# Tuning a nanobody against CutA

The target is the divalent-cation tolerance protein CutA from Motilimonas.

Target sequence: MQQTFIMVLCSVPDNTEADKIATEILNAKLAACVTMQPNVYSMYHWQGEIHQDREVLMMIKTCSTLFEPLAEAIKAIHSYDTPEIIALPISQGEPRYLNWIDQVTQ

Starting nanobody, numbered sequentially along the chain: QVQLQESGGGLVQAGGSLRLSCAASGSIADVIASTWYRQAPGKQREWVATMLRSGRIFYASSVEGRFTLSRDNAKNTVYLQMNSLKPEDTAVYYCNLYLGDDSYWGQGTQVTVSS

In silico complex, binder last:
């Protein structure tokens, strides 16, 4: 049986919150890698209207088995009541890189 | 094919304890992770605890300090010890064994905590 891997997407309001979340989840070995894209424009439905915000997108690589404890750790820090925390399966990856994700999140 | 049987649920007064068992029909040595979930009526399924093959264990904040996850590879069984039970712990508890592309679920065991 092989370990499976995910990229978790999480939007946060600013770089300070992104840095705090990234530091916590990396120190706890809940993630192997966090890549952050600042100045992302988000548009969404809210209360019957289209809203727009400038956010930071976090791209978090980890093992599928860690999604639940990772999501809980993010929620403990995240300022939003209903934060965006969604996982995309990594269907393929370079084998040594995937093994590295597995090793550092033990 | 691995088949799972949960047991150990029941009715208990608040402050009491129960031990849930998840017995597998085959070896659990190659299981990548074992996880307990629970679902109360009308609510979404809630993550409770995960144990990795490495032995690392994670608990949801709502149960940490009260619940203990363990396993016995010789008996092919995973355990959830639940202490200091609260009415909020009332739910059907499900065991999941994760083996990569496949995972196996039990049918669930009811835990009811009376006030």
């Amino acid at each position: 049986m092989q370990q499976t891997f995910i990229m978790v997407l999480c939007s946060v309001p600013d770089n300070t919150e992104a840095d705090k979340i990234a530091t916590e989840i990396l120190n706890a070995k809940l993630a192997a890698c966090v890549t952050m894209q600042p100045n992302v424009y988000s548009m969404y439905h809210w209360q019957g209207e289209i809203h727009q915000d400038r956010e930071v997108l976090m791209m978090i690589k980890t093992c599928s088995t860690l999604f639940e404890p990772l999501a809980e750790a993010i929620k403990a820090i995240h300022s939003y009541d209903t934060p965006e925390i969604i996982a995309l399966p990594i269907s393929q990856g370079e084998p040594r890189y995937l093994n590295w994700i597995d090793q550092v999140t033990q | 094919q691995v088949q799972l049987q949960e047991s150990g649920g029941g009715l208990v007064q608040a402050g009491g304890s129960l031990r849930l068992s998840c017995a597998a029909s085959g070896s659990i040595a190659d299981v990548i992770a074992s996880t307990w979930y629970r679902q109360a009526p009308g609510k979404q399924r809630e993550w409770v605890a995960t144990m990795l093959r490495s032995g690392r264990i994670f608990y949801a904040s709502s149960v940490e300090g009260r619940f203990t996850l363990s396993r016995d590879n010789a008996k092919n069984t995973v355990y959830l010890q639940m202490n200091s039970l609260k009415p909020e712990d009332t739910a059907v508890y499900y065991c999941n064994l994760y083996l990569g592309d496949d995972s196996y679920w039990g049918q669930g065991t009811q835990v009811t905590v009376s006030s």

Every structure and binding effect described here is computed rather than measured.

## 1. Position 98

Problem: Evaluate how glutamate in place of Tyr98, in the binder's CDR3 loop, affects predicted affinity.

Solution: Predicted affinity increases, and this mutant becomes the running best. Tyr98 hydrogen-bonds to target Thr4 and rests against target Thr65, whereas glutamate has no lasting partner. Meanwhile, binder Ile32 picks up a contact with Thr65. Removing the bulky ring may let the CDR1 loop settle closer to the target.

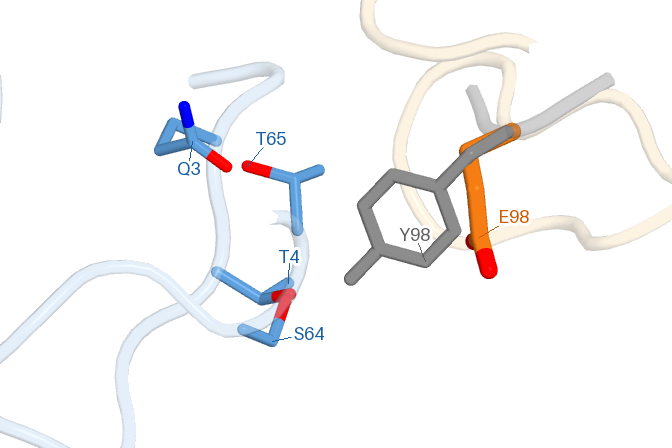
Glutamate (orange) in place of binder Tyr98 (gray), with target Gln3, Thr4, Ser64 and Thr65 (blue). Each close-up shows one of several predicted models, with close polar atoms joined by dashes; the text goes by what most predictions agree on, which may be fewer bonds.

## 2. Positions 30 and 33

Problem: What do serine in place of Asp30 and leucine in place of Ala33, both in the binder's CDR1, do to affinity?

Solution: They lower predicted affinity sharply. In the running best, Asp30 makes no consistent contact, while Ala33 sits against target Thr65. The mutant cannot be placed reliably on CutA. Leucine may be too large for the space that alanine's methyl group fills, although the two mutations cannot be judged separately.

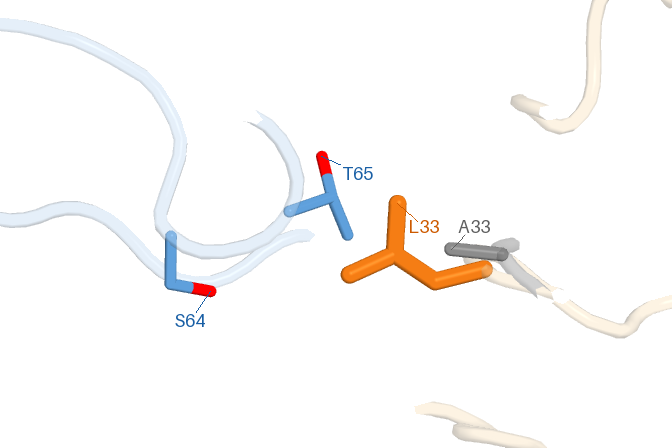
Leucine in place of binder Ala33, overlaid on the earlier pose beside target Ser64 and Thr65.

## 3. Position 56

Problem: Gain, loss or no change from serine in place of Arg56 in the binder's CDR2?

Solution: A large predicted loss. Arg56 hydrogen-bonds to the backbone of target Ala28, Lys29 and Thr105, and lies against target Gln106. Serine only grazes Gln106, and a new contact there from binder Ser54 does not compensate. Arginine's length and multiple hydrogen-bond donors probably let it bridge backbone oxygens that serine cannot reach.

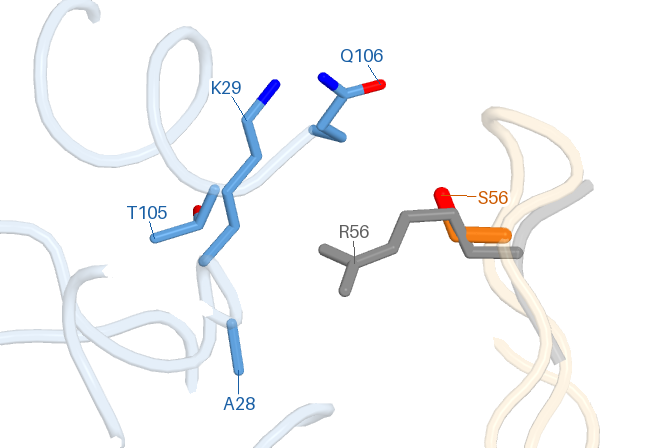
Serine in place of binder Arg56, with target Ala28, Lys29, Thr105 and Gln106.

## 4. Positions 33 and 100

Problem: Is a binder with serine in place of both Ala33 in CDR1 and Gly100 in CDR3 an improvement on the running best or a regression?

Solution: A predicted regression. Ser33 keeps alanine's contact with target Thr65. Gly100 only brushes target Gln2, while Ser100 forms a backbone-to-backbone hydrogen bond with target Met1. However, binder Ile32 loses its contact with Thr65. Either mutation could be responsible, and an added hydrogen bond evidently guarantees no gain.

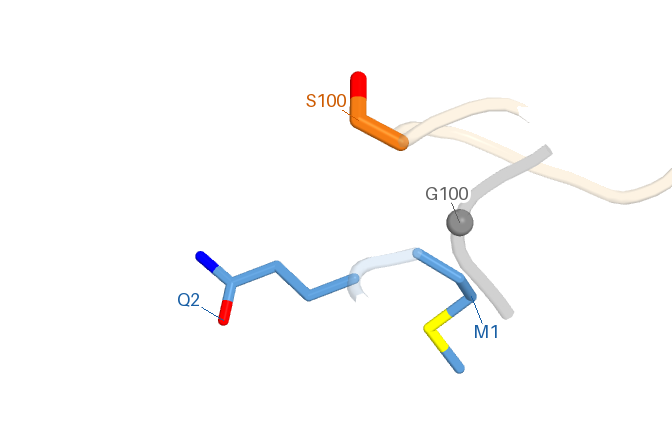
Serine in place of binder Gly100, with target Met1 and Gln2.

## 5. Position 101

Problem: With tyrosine in place of Asp101 in CDR3, does the binder hold on to CutA any differently?

Solution: Not really; predicted binding is about the same, so Asp101 stays. Aspartate just reaches target Thr4, and the tyrosine ring lies more fully against it. That extra contact appears to be worth little.

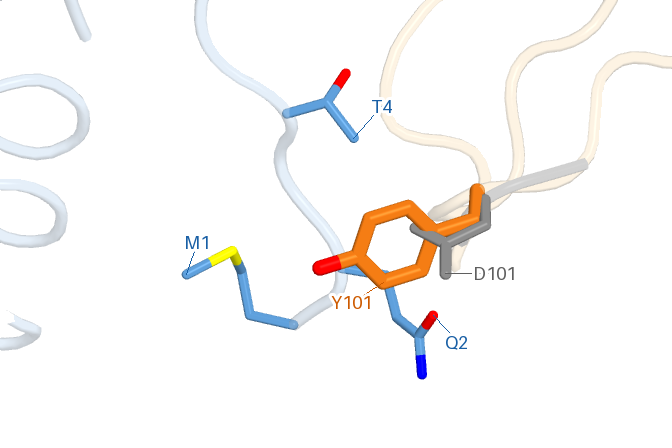
Tyrosine in place of binder Asp101, with target Met1, Gln2 and Thr4.

## 6. Position 33

Problem: Evaluate the effect on affinity of glutamine in place of the binder's Ala33.

Solution: Predicted affinity decreases steeply. Alanine fits against Thr65 on a target helix, but with glutamine no dependable binding arrangement emerges. This time the mutation at position 33 comes alone, which strengthens the inference that there is room here only for a small side chain.

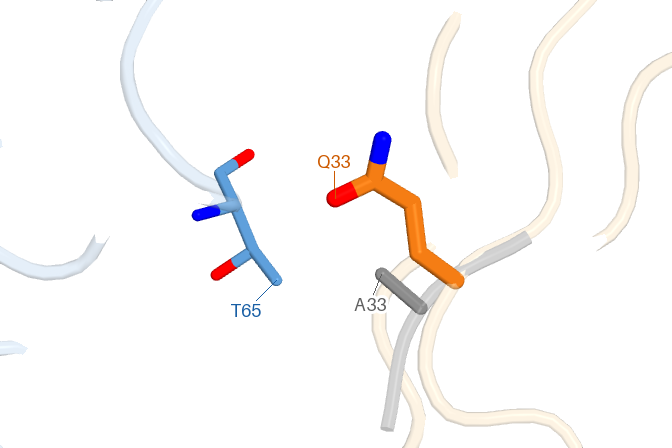
Glutamine in place of binder Ala33, with target Thr65.

## 7. Position 58

Problem: What does glutamine in place of Phe58, in the binder's CDR2, do to affinity?

Solution: It greatly lowers predicted affinity. The phenylalanine ring covers a hydrophobic patch made of target Leu30, Leu66 and Pro69, and without it the binder's placement becomes uncertain. A flexible side chain ending in a polar amide is probably a poor cover for this greasy surface.

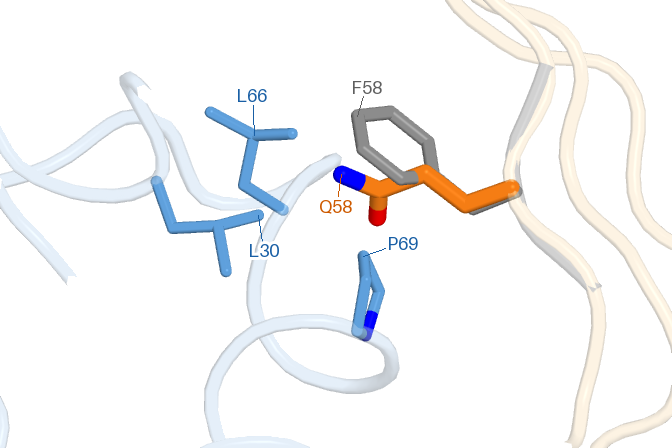
Glutamine in place of binder Phe58, overlaid on the earlier pose with target Leu30, Leu66 and Pro69.

## 8. Positions 53 and 58

Problem: Gain, loss or no change from glutamine in place of Arg53 and methionine in place of Phe58, both in the binder's CDR2?

Solution: A predicted loss, with the binder docked differently. Arg53 has no regular partner, whereas Gln53 hydrogen-bonds to target Gln103 and, through its backbone, to target Asn99. Met58 leaves the patch that phenylalanine covers and meets target Phe5 and Leu98. Losing the ring may unseat the binder, but the mutation at position 53 could also contribute.

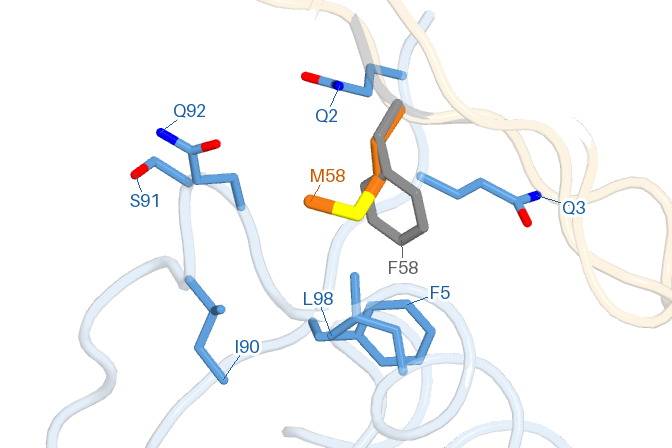
Methionine in place of binder Phe58, with the designs superimposed near target residues including Phe5 and Leu98.

## 9. Position 30

Problem: Is glycine in place of the binder's Asp30 an improvement or a regression?

Solution: Neither; it is predicted to perform on par with the running best and is not kept. Aspartate has no stable contact, and glycine only skims target Met1. This side chain seems dispensable, which points toward leucine as the likelier cause of the drop in mutant 2.

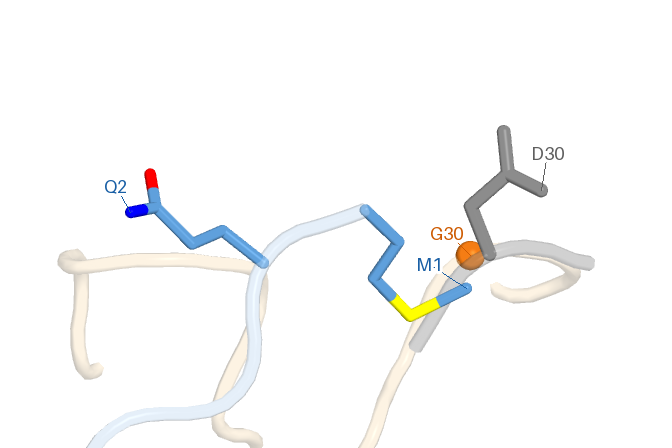
Glycine in place of binder Asp30, with target Met1 and Gln2.

## 10. Position 53

Problem: If we put threonine in place of the binder's Arg53, does its hold on the target change?

Solution: Yes, the predicted hold is far weaker. Arg53 makes no persistent contact with CutA, yet the threonine mutant has no trustworthy docking position. The contacts do not explain this result.

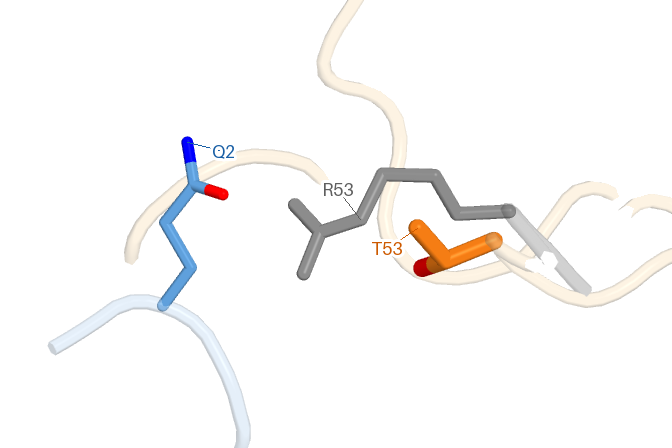
Threonine in place of binder Arg53, overlaid on the earlier pose with target Gln2.

## 11. Position 53

Problem: Evaluate the effect on affinity of tyrosine in place of the same binder residue, Arg53.

Solution: There is no discernible effect on predicted affinity, and Arg53 stays. Unlike arginine, tyrosine leans on target Met1, while binder Ser54 gains packing and a hydrogen bond with target Gln106. Position 53 therefore seems not to need a positive charge. Perhaps threonine, which branches next to the backbone, distorts CDR2 in a way that arginine and tyrosine do not.

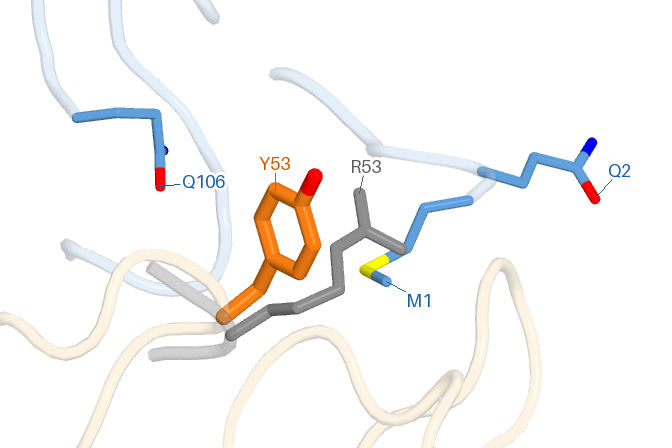
Tyrosine in place of binder Arg53, with target Met1, Gln2 and Gln106.

## 12. Position 100

Problem: What does proline in place of Gly100, in the binder's CDR3, do to affinity?

Solution: It leaves predicted affinity about the same, so glycine remains. Proline lightly touches target Met1 as well as the Gln2 that glycine brushes. Elsewhere, binder Ser54 settles against target Gln106, and binder Ile32 parts from target Thr65. The loop seems to tolerate a rigid residue, and these changes may offset each other.

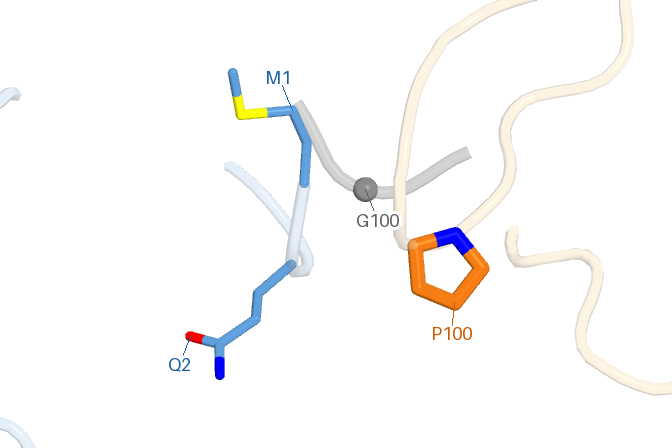
Proline in place of binder Gly100, with target Met1 and Gln2.

## 13. Positions 33 and 58

Problem: Gain, loss or no change from isoleucine in place of both Ala33 and Phe58 in the binder?

Solution: A large predicted loss. The mutant replaces both the methyl group against target Thr65 and the ring over target Leu30, Leu66 and Pro69, and it yields no convincing complex. Although hydrophobic, isoleucine may be too bulky for the first site and poorly shaped for the second. The pair does not reveal which matters more.

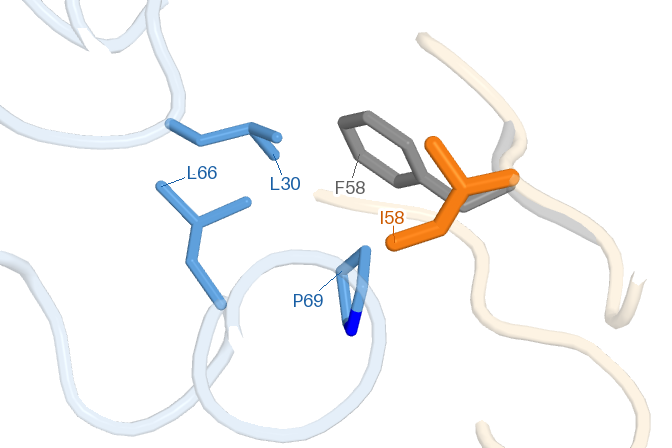
Isoleucine in place of binder Phe58, overlaid on the earlier pose with target Leu30, Leu66 and Pro69.

## 14. Positions 32 and 54

Problem: Is a binder with threonine in place of Ile32 in CDR1 and asparagine in place of Ser54 in CDR2 an improvement or a regression?

Solution: A predicted improvement, and both mutations join Glu98 in the running best. Thr32 trades isoleucine's contacts with target Gln3 and Thr65 for one with target Met1, while binder Leu52 now reaches Thr65. Asn54 hydrogen-bonds to target Gln106, which serine hardly meets. Its longer amide side chain plausibly suits that partner, but neither mutation can take the credit alone.

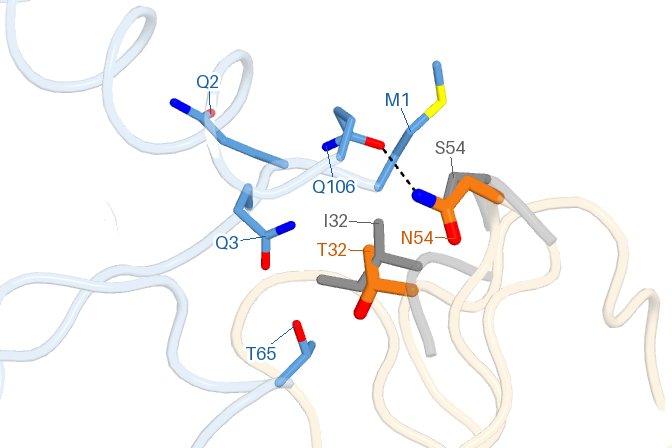
Threonine in place of binder Ile32 and asparagine in place of binder Ser54, with target Met1, Gln3, Thr65 and Gln106.

## 15. Position 98

Problem: With arginine in place of Glu98 in CDR3, does the binder grip the target any differently?

Solution: Yes, its predicted grip weakens. Glu98 has no fixed partner, whereas arginine forms a salt bridge with target Asp102 and hydrogen-bonds to target Thr105 and to the backbone of both residues. The binder also shifts on CutA, so these attractive bonds may come at the expense of the fit elsewhere.

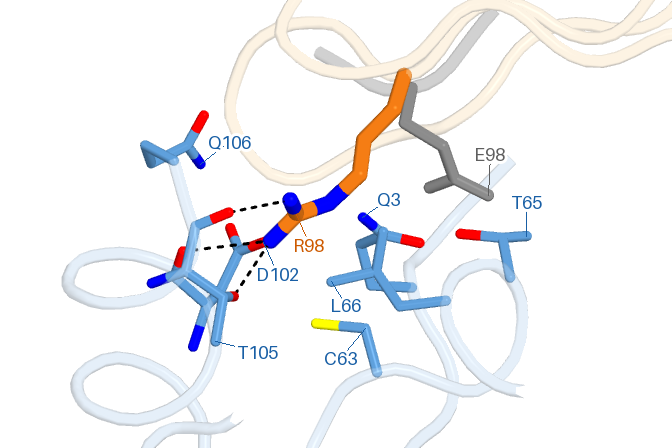
Arginine in place of binder Glu98, with the designs superimposed near target Thr65, Asp102 and Thr105.

## 16. Positions 58 and 100

Problem: Evaluate the binder's affinity with glycine in place of Phe58 and serine in place of Gly100.

Solution: Predicted affinity falls a long way, and the mutant has no well-defined place on the target. Gly100 has only glancing contacts with target Met1, Gln2 and Thr4, while Phe58 covers the hydrophobic patch. Removing that ring is the likelier cause, given mutant 7, although serine may add to the damage.

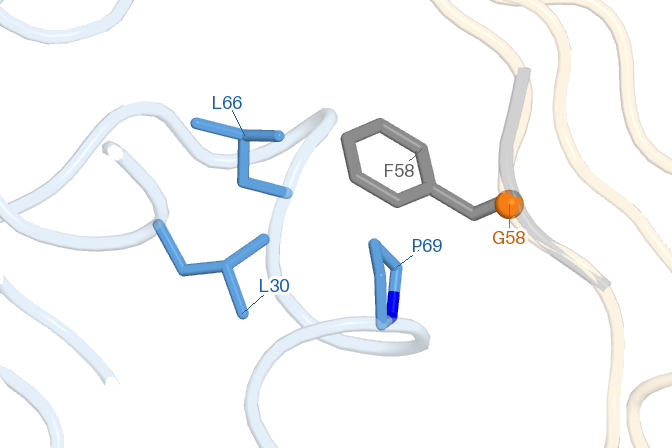
Glycine in place of binder Phe58, overlaid on the earlier pose with target Leu30, Leu66 and Pro69.

## 17. Positions 98 and 103

Problem: What do arginine in place of Glu98 and glutamate in place of Ser103, both in the binder's CDR3, do to affinity?

Solution: They lower predicted affinity. Neither original residue engages CutA consistently. Arg98 again bonds with target Asp102 and Thr105 and adds target Gln3, while the backbone of Glu103 hydrogen-bonds to that of target Met1. The binder docks differently, so these contacts probably replace a more favorable arrangement instead of adding to it.

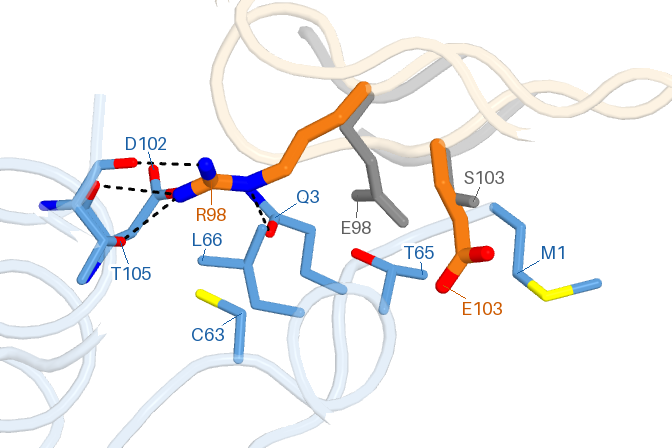
Arginine in place of binder Glu98 and glutamate in place of binder Ser103, with the designs superimposed near target Met1, Gln3, Asp102 and Thr105.

## 18. Position 32

Problem: Gain, loss or no change from leucine in place of Thr32 in the binder's CDR1?

Solution: A predicted gain, and leucine is carried forward. It keeps threonine's contact with target Met1 and also reaches target Gln3. The longer nonpolar side chain appears to span both residues, whereas threonine and the original isoleucine each meet only one of the pair.

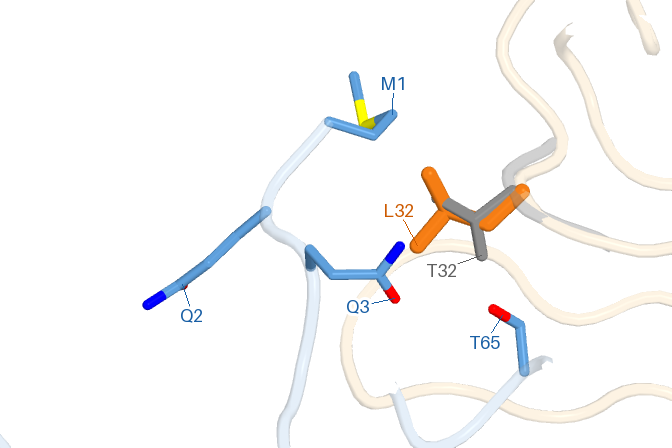
Leucine in place of binder Thr32, with target Met1, Gln2, Gln3 and Thr65.

## What CutA wants from a binder

The best design overall is mutant 18, which carries Leu32, Asn54 and Glu98 and is predicted to bind far better than the starting nanobody, with a confidently modelled interface.

Final sequence: QVQLQESGGGLVQAGGSLRLSCAASGSIADVLASTWYRQAPGKQREWVATMLRNGRIFYASSVEGRFTLSRDNAKNTVYLQMNSLKPEDTAVYYCNLELGDDSYWGQGTQVTVSS

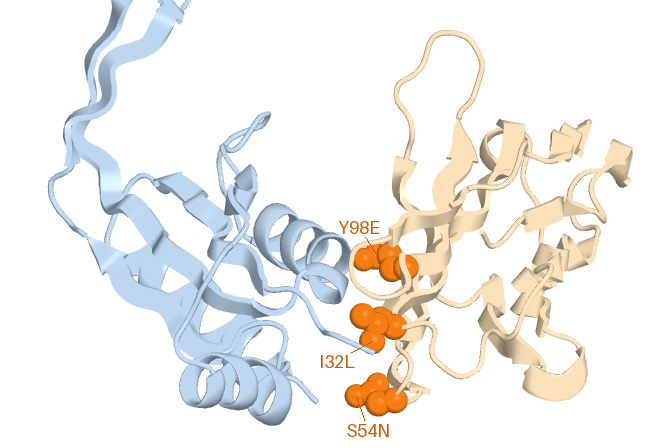
The whole final complex, with CutA in pale blue, the binder in pale orange and the side chains that differ from the start as orange spheres.

The predictions favor keeping three binder residues above all. Phe58 lays an aromatic ring over target Leu30, Leu66 and Pro69. Arg56 extends hydrogen-bond donors to the backbone of target Ala28, Lys29 and Thr105. Ala33 presents a small side chain to target Thr65. In the binder's framework, Tyr37, Trp47 and Ser61 engage the target helix bearing Glu68, Pro69 and Glu72, although no mutant tests their importance.

Around that core, the predictions favor leucine at binder position 32, against target Met1 and Gln3, and glutamate over tyrosine or arginine at position 98. Asparagine at position 54 offers a hydrogen bond to target Gln106, though its benefit appears only as part of a pair.

The predictions argue against bulk at binder position 33, loss of the ring at 58, a short side chain at 56 and threonine at 53. They also disfavor new contacts that come with moving the binder, even when those include a salt bridge.